Swapping Residues in a Nanobody That Faces a Bacterial DUF4160 Domain-Containing Protein

The surface covered here belongs to a bacterial DUF4160 domain-containing protein, and it is built from one face of a helix, the edge of a neighboring strand and a few loop residues. The binder is a nanobody, which reaches this surface with its three variable loops (CDR1, CDR2 and CDR3). Both chains are numbered sequentially from their first residue.

Target sequence: MPTVFREAGFRFHFYSNEGNEPPHVHITGKGGEMKVWIPEMSVEFSYRLSASEQRKIISLVKKNLDLLLEKWNEFTGKKD
Starting nanobody sequence: QVQLQESGGGLVQAGGSLRLSCAASGNGIVIIAMGWYRQAPGKEREFVASILQGGTPEYADSVKGRFTISRDNAKNTVYLQMNSLKPEDTAVYYCAVEALSLGSDDGPYIYWGQGTQVTVSS

On the target, the helix contributes A51, Q54, R55, I58, S59 and K62, the strands M41, S42, V43 and S46, and the loops P39, E40 and L49. The site is therefore mixed: greasy patches, exposed backbone, and two positive charges at R55 and K62. In the starting nanobody, V30 in CDR1 rests on target M41. In CDR2, L52 covers A51, Q54 and R55, while the side chain of Q53 hydrogen-bonds to the backbone of M41 and V43. In CDR3, E98 forms a salt bridge with R55, L100 lies against K62, and the backbones of S101 and S104 hydrogen-bond to K62.

The structures are computed, and every effect on binding is a model's reasonable guess, not a measurement. Each variant is compared with the parent, the best design so far.

The first variant is L52S/G54N, in CDR2. L52 covers A51, Q54 and R55 of the target, while G54 only grazes V43, S46 and Q54. The variant is inferior by the score, and the parent stays. Neither new residue is placed confidently, so its contacts can't be read. A likely factor is that serine is too small and polar to replace leucine's greasy cover, though the two swaps aren't separated.

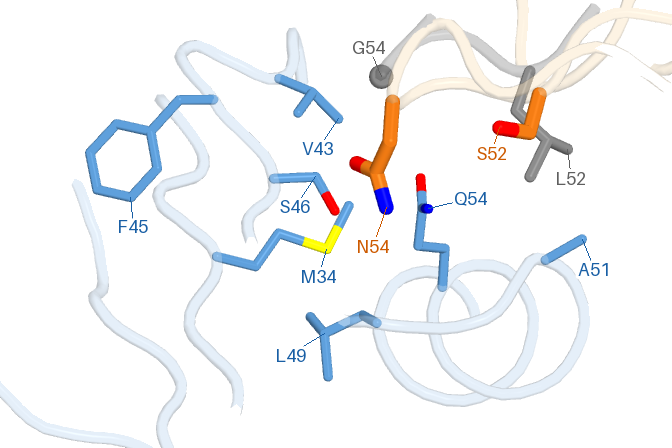
L52S/G54N laid onto the earlier design's pose, with the old side chains gray, the new ones orange, and target residues M34, V43, F45, S46, L49, A51 and Q54 blue. These views use one predicted model apiece and draw its polar contacts as dashes; the text goes by what most predictions agree on, which may be fewer bonds.

Next comes L100H, a single swap in CDR3, where L100 lies against the target's K62. Predicted affinity falls, and the parent is kept. The model gives no reliable position for the histidine. It is more polar than leucine and may be a poorer partner for the greasy part of the lysine side chain.

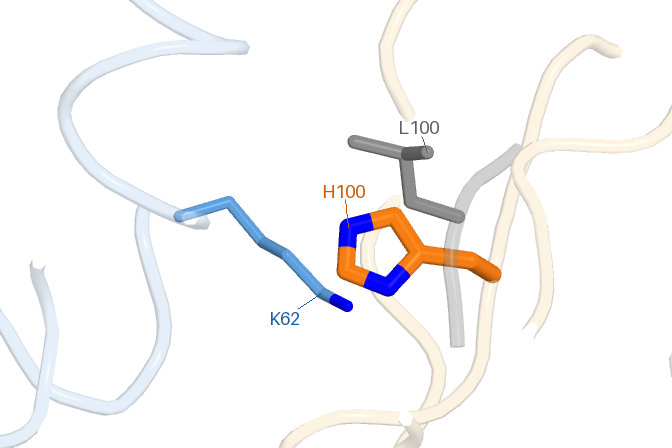
L100H laid onto the earlier design's pose, with target residue K62.

A33G/T56I/E58A changes CDR1 once and CDR2 twice. A33 makes slight contact with target R55, T56 hydrogen-bonds to Q54, and E58 rests on A51. The variant comes out behind in the prediction, so the parent doesn't change. The new side chains have no dependable placement. Isoleucine can't make a side-chain hydrogen bond and alanine is much shorter than glutamate, so lost contacts are a plausible cause, but the three swaps share the result.

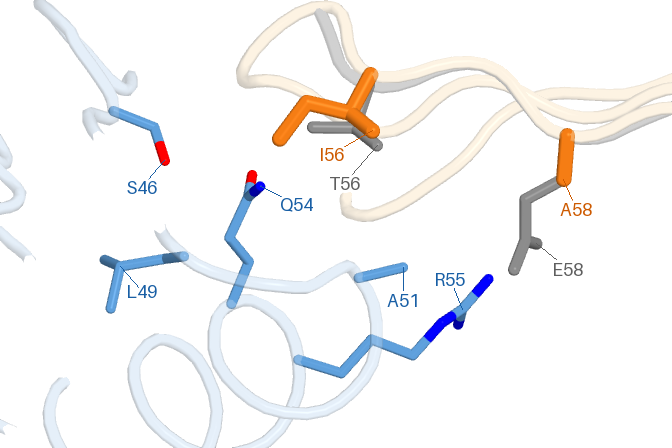
T56I and E58A laid onto the earlier design's pose, with target residues S46, L49, A51, Q54 and R55.

Q53H/S104Q pairs a CDR2 swap with one in CDR3. The side chain of Q53 hydrogen-bonds to the backbone of target M41 and V43 and lies along S42 and V43; S104 offers its backbone to K62. This variant is predicted to impair binding and is set aside. Its new contacts are uncertain. Histidine differs from glutamine in shape and may not match both backbone partners, but S104Q could be responsible instead.

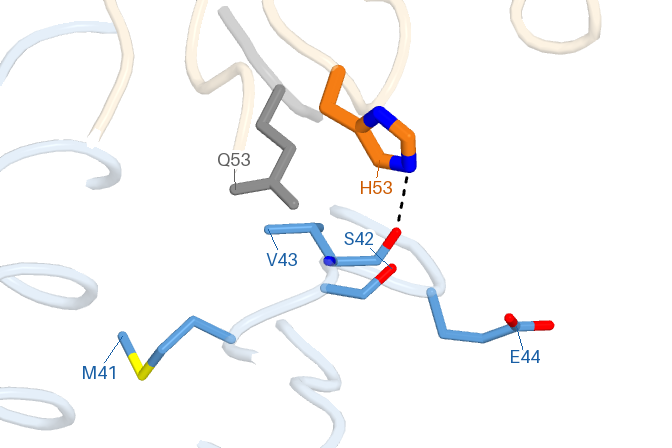
Q53H, with target residues M41, S42, V43 and E44.

I31V/G54A makes two small changes. I31, in CDR1, has no steady contact with the target, and G54, in CDR2, lightly touches V43, S46 and Q54. The variant is superior by the score and becomes the new parent. A54 keeps the same light touches and V31 still has no steady contact, so the contacts don't explain the gain or show which swap brings it.

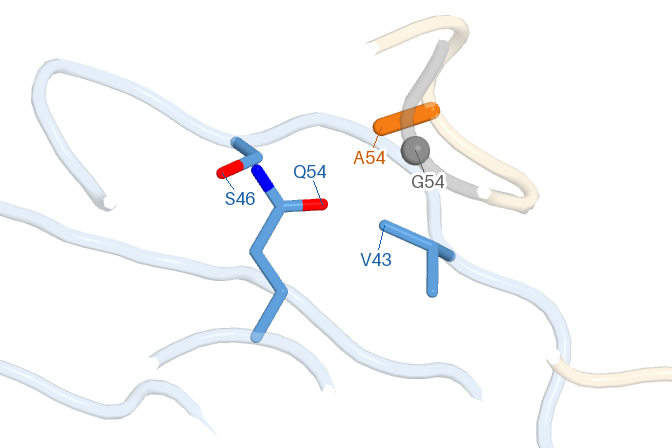
G54A, with target residues V43, S46 and Q54.

E58D/E98D shortens two acids, one in CDR2 and one in CDR3. In the parent, E58 rests on target A51 and forms a salt bridge with R55, and E98 forms another with R55. The predicted effect is strongly negative, and the parent holds. The aspartates aren't confidently placed. They keep the negative charge but are one carbon shorter, so reach toward R55 may be what suffers.

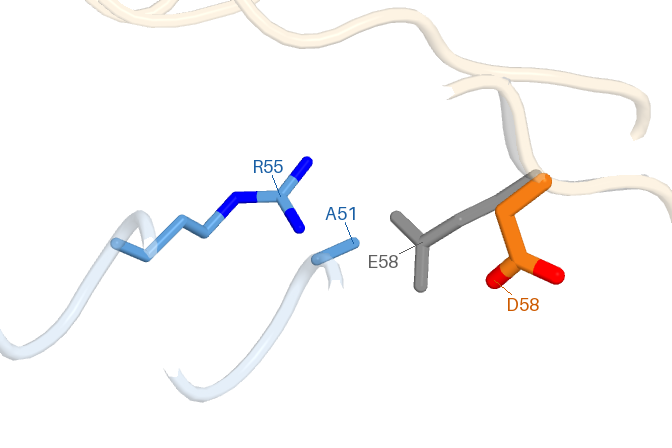
E58D laid onto the earlier design's pose, with target residues A51 and R55.

L100D/L102Q replaces two CDR3 leucines. L100 lies against the target's K62, and L102 has faint contact with P39, M41 and K62. Predicted affinity falls sharply, and the parent remains. Neither new residue has a trustworthy position. An acid near K62 might sound attractive, yet the pair as a whole does badly, perhaps because greasy surface is lost at both positions.

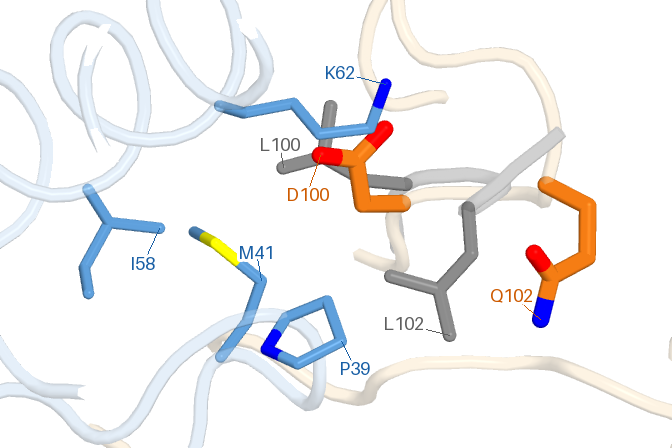
L100D/L102Q laid onto the earlier design's pose, with target residues P39, M41, I58 and K62.

T56F/L102Y puts an aromatic ring in CDR2 and another in CDR3. T56 rests on target A51 and hydrogen-bonds to Q54; L102 has only faint contact with P39, M41 and K62. The variant is inferior by the score and isn't carried forward. Y102 does gain hydrogen bonds to the backbone of P39 and E40 and covers M41 and L65. However, F56 makes only glancing contact with S46, L49 and Q54, and E58 loses both A51 and its salt bridge with R55. The bulk of F56 may disturb its neighbor E58.

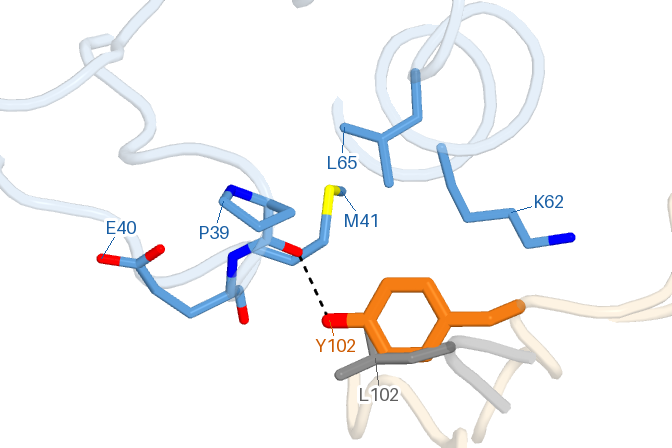
L102Y, with target residues P39, E40, M41, K62 and L65.

V30I/S50W enlarges a residue in CDR1 and another in CDR2. V30 rests on target M41, and S50 lightly touches R55. The variant comes out far behind in the prediction, leaving the parent in place. The new contacts can't be read with confidence. Tryptophan is far larger than serine and may not fit, but the two swaps aren't tested apart.

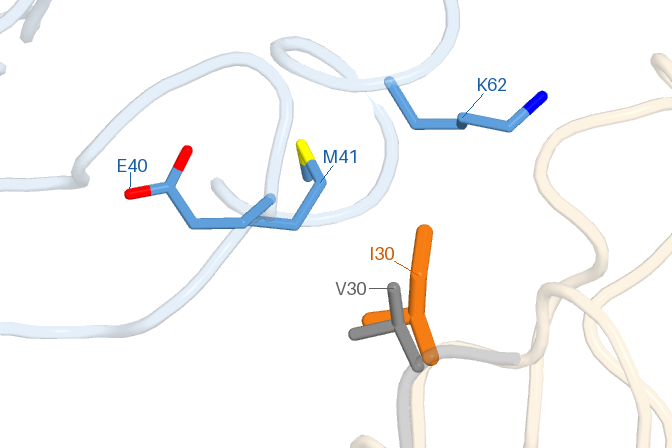
V30I, with target residues E40, M41 and K62.

S101N/P108L/Y109Q changes three CDR3 positions. The backbone of S101 hydrogen-bonds to the target's K62, while P108 and Y109 have no steady contact. The variant is predicted to improve binding by a large margin and becomes the parent. N101 now only brushes K62, L108 makes light contact with R55 and S59, and Q109 still touches nothing steadily. Elsewhere, E98 also lies against R55, and L100 and L102 both cover M41. This fuller contact by CDR3 may explain the gain, which belongs to the three swaps together.

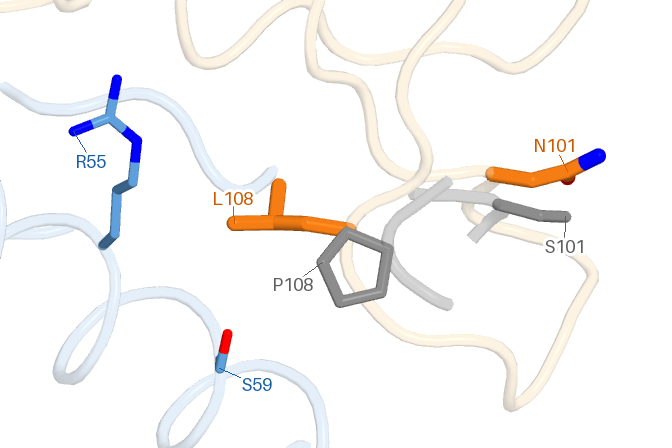
S101N and P108L, with target residues R55 and S59.

I32P/L52F changes CDR1 and CDR2. I32 rests on the target's I58, and L52 covers A51, Q54 and R55. Predicted affinity drops steeply, and the parent is retained. Neither replacement is reliably placed. Phenylalanine is still greasy but bulkier than leucine, so size may matter here, though I32P may equally be to blame.

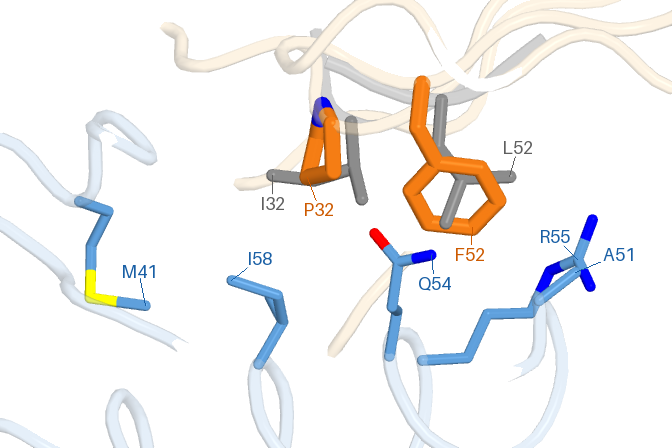
I32P/L52F, with target residues M41, A51, Q54, R55 and I58.

Q53K is a single swap in CDR2. The side chain of Q53 hydrogen-bonds to the backbone of target M41 and V43 and also rests on V43. The predicted effect is strongly negative, so the parent stands. K53 has no steady contact with the target, and T56 loses its contact with A51. Losing glutamine's hydrogen bonds is the likeliest reason, and here no second swap clouds the result.

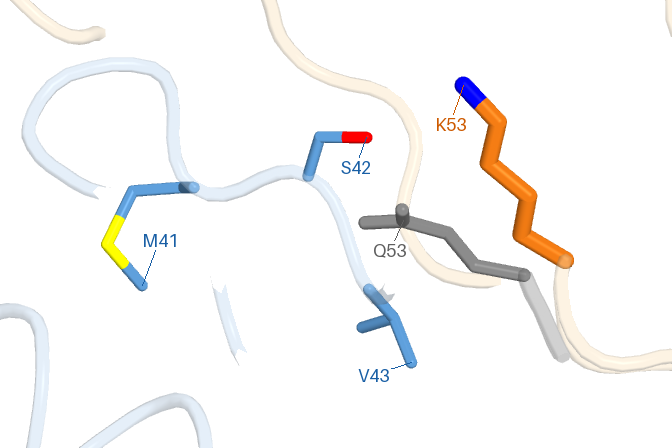
Q53K, with target residues M41, S42 and V43.

P57T, also in CDR2, replaces a residue with no steady target contact. The variant is superior by the score and becomes the parent. T57 doesn't touch the target steadily either, and S50 even loses a hydrogen bond to R55. The contacts don't account for this gain.

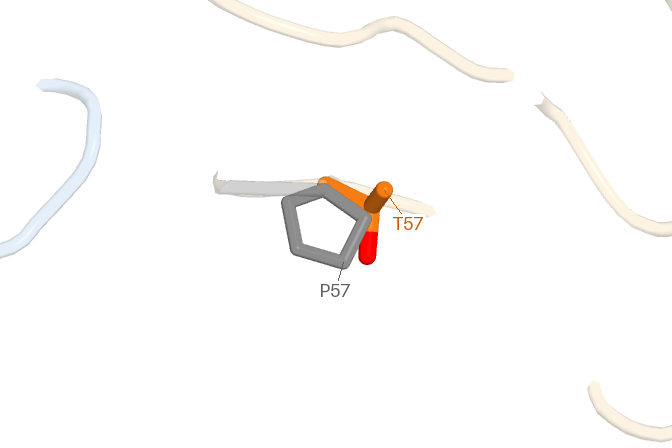
P57T, with no target residue close enough to be drawn.

E58D/L100K/S104M spans CDR2 and CDR3. E58 rests on target A51 and pairs with R55, L100 covers M41 and K62, and the backbone of S104 hydrogen-bonds to K62. The variant is predicted to impair binding severely, and the parent keeps its place. None of the new residues is confidently positioned. Lysine at 100 would bring a positive charge toward the positive K62, a likely penalty, but the blame can't be divided among the three.

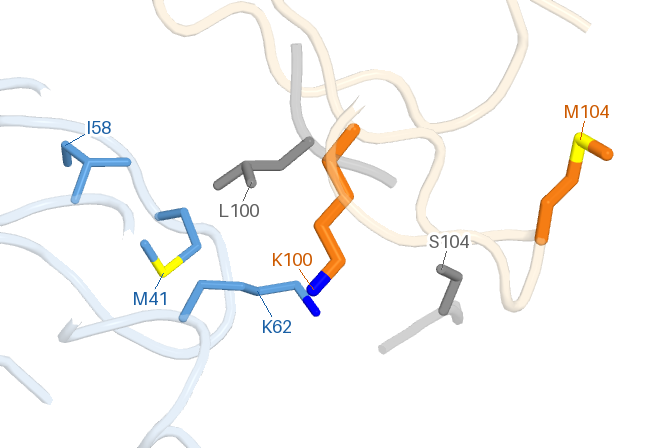
L100K/S104M laid onto the earlier design's pose, with target residues M41, I58 and K62.

L100P tests one CDR3 position alone, where leucine covers the target's M41 and K62. Predicted affinity falls by a wide margin, and the parent isn't replaced. P100 still covers both residues, but L102 loses its contact with M41. Proline is more rigid than leucine and may shift the loop around it.

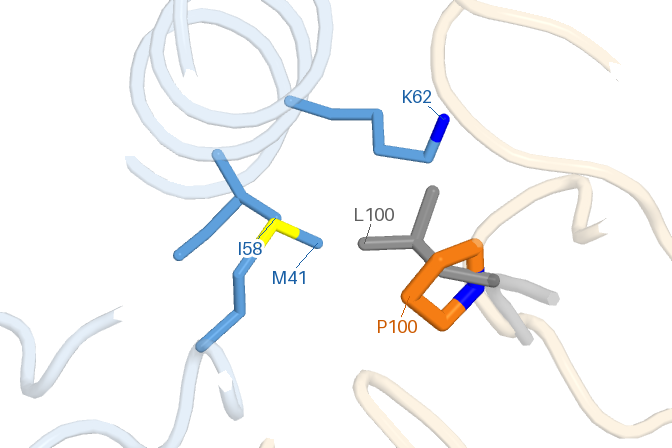
L100P, with target residues M41, I58 and K62.

S104T adds a methyl group in CDR3, at a residue whose backbone hydrogen-bonds to the target's K62. The score is essentially level, and the parent is kept. T104 makes the same backbone hydrogen bond. That fits a position where the small side chain has little direct role.

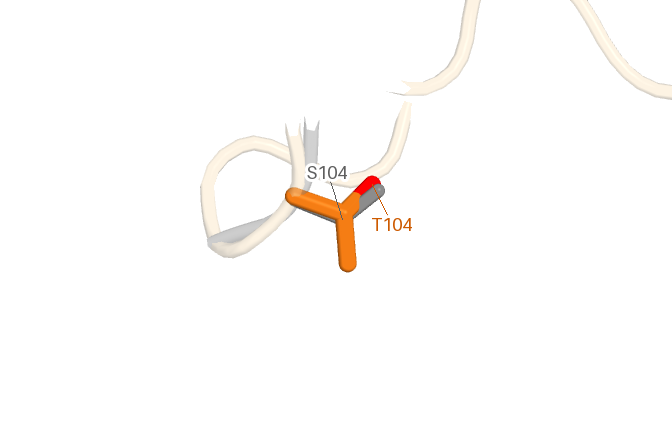
S104T, with no target residue close enough to be drawn.

I32P/A54Y/L108M touches all three loops. I32 rests on the target's I58, A54 grazes V43, S46 and Q54, and L108 lies against R55. The variant comes out far behind in the prediction and is dropped. The new side chains have no dependable placement. Tyrosine is much bulkier than alanine and may crowd the strand, though any of the three swaps could contribute.

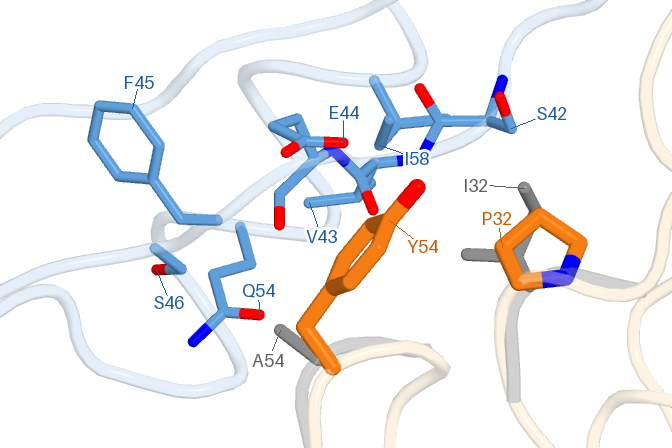
I32P/A54Y laid onto the earlier design's pose, with target residues S42, V43, E44, F45, S46, Q54 and I58.

L52K/L102V changes CDR2 and CDR3. L52 covers target A51, Q54 and R55, and L102 covers E40 and M41. By the score the variant is greatly inferior, so the parent stays. Its new contacts are uncertain. Lysine would set a positive charge near R55, which probably repels it, while valine offers less greasy surface than leucine.

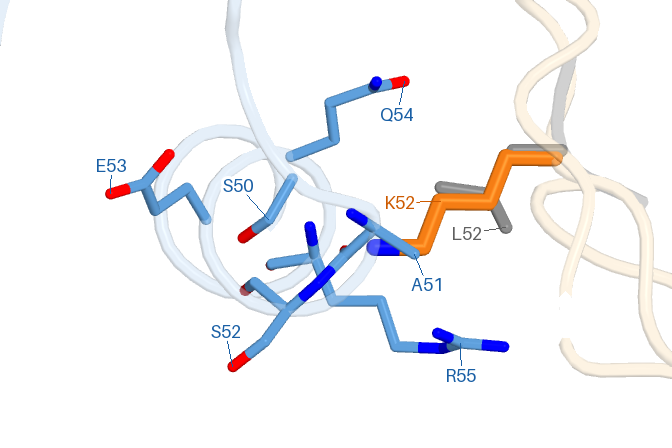
L52K laid onto the earlier design's pose, with target residues S50, A51, S52, E53, Q54 and R55.

L52V/L100M exchanges two leucines for other greasy residues. L52 covers target A51, Q54 and R55; L100 covers M41 and K62. The predicted effect is strongly negative, and the parent is unchanged. V52 keeps A51 and R55 but loses Q54, while M100 keeps both of its partners. L102 gains a backbone hydrogen bond to K62, yet Q53 loses its bond to the backbone of V43, and E98 no longer lies against R55. Valine's smaller size may weaken the cover over the helix.

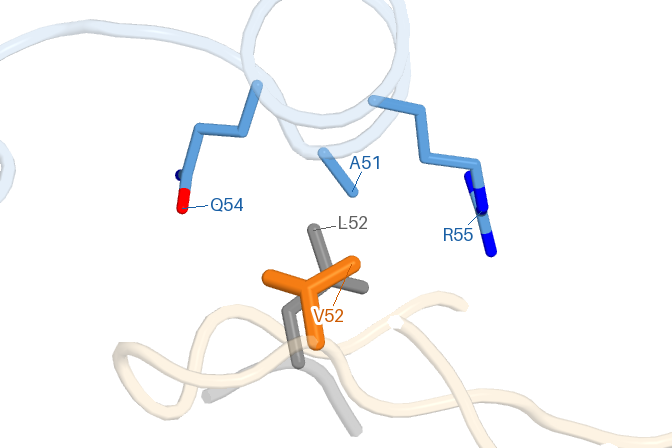
L52V, with target residues A51, Q54 and R55.

The best design overall is thus the P57T variant, which also carries I31V, G54A, S101N, P108L and Y109Q. By the score it is far superior to the starting nanobody.

Final nanobody sequence: QVQLQESGGGLVQAGGSLRLSCAASGNGIVVIAMGWYRQAPGKEREFVASILQAGTTEYADSVKGRFTISRDNAKNTVYLQMNSLKPEDTAVYYCAVEALNLGSDDGLQIYWGQGTQVTVSS

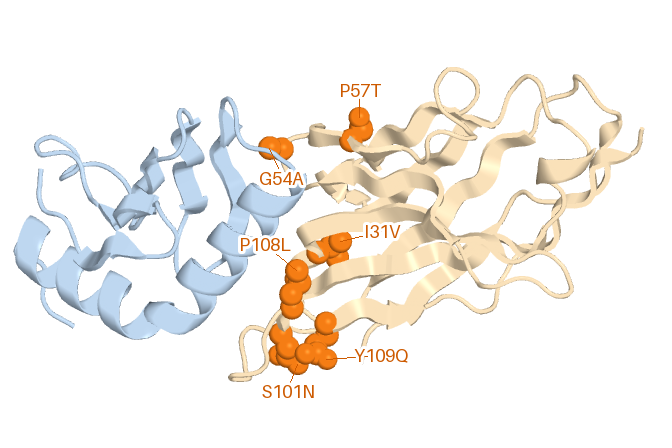
The whole final complex, with the target pale blue, the binder pale orange, and the side chains that differ from the start shown as orange spheres.

What does this target want from a binder? The predictions favor greasy side chains over the helix and M41. Leucine at binder position 100 has the clearest support, since histidine and proline each do worse alone, and aspartate, lysine and methionine do worse in company. Leucine at 52 also looks well suited: serine, phenylalanine, lysine and valine all appear in losing variants, though never alone. I32, against I58, and L102, near M41, look worth keeping on similar but shared evidence.

The exposed backbone of M41 and V43 calls for a side chain that can hydrogen-bond, and glutamine at 53 fits; lysine fails there by itself. The positive R55 favors acids at 58 and 98, apparently glutamate rather than the shorter aspartate, although those swaps always came with others. At 104, serine and threonine are predicted to be equivalent, consistent with a contact made by the backbone.

The predictions advise against adding positive charge close to R55 or K62, putting bulk at 54 or 56, and trimming the leucines. They also suggest that residues with little or no target contact, such as 57, are worth testing, even when the contacts can't say why a swap helps.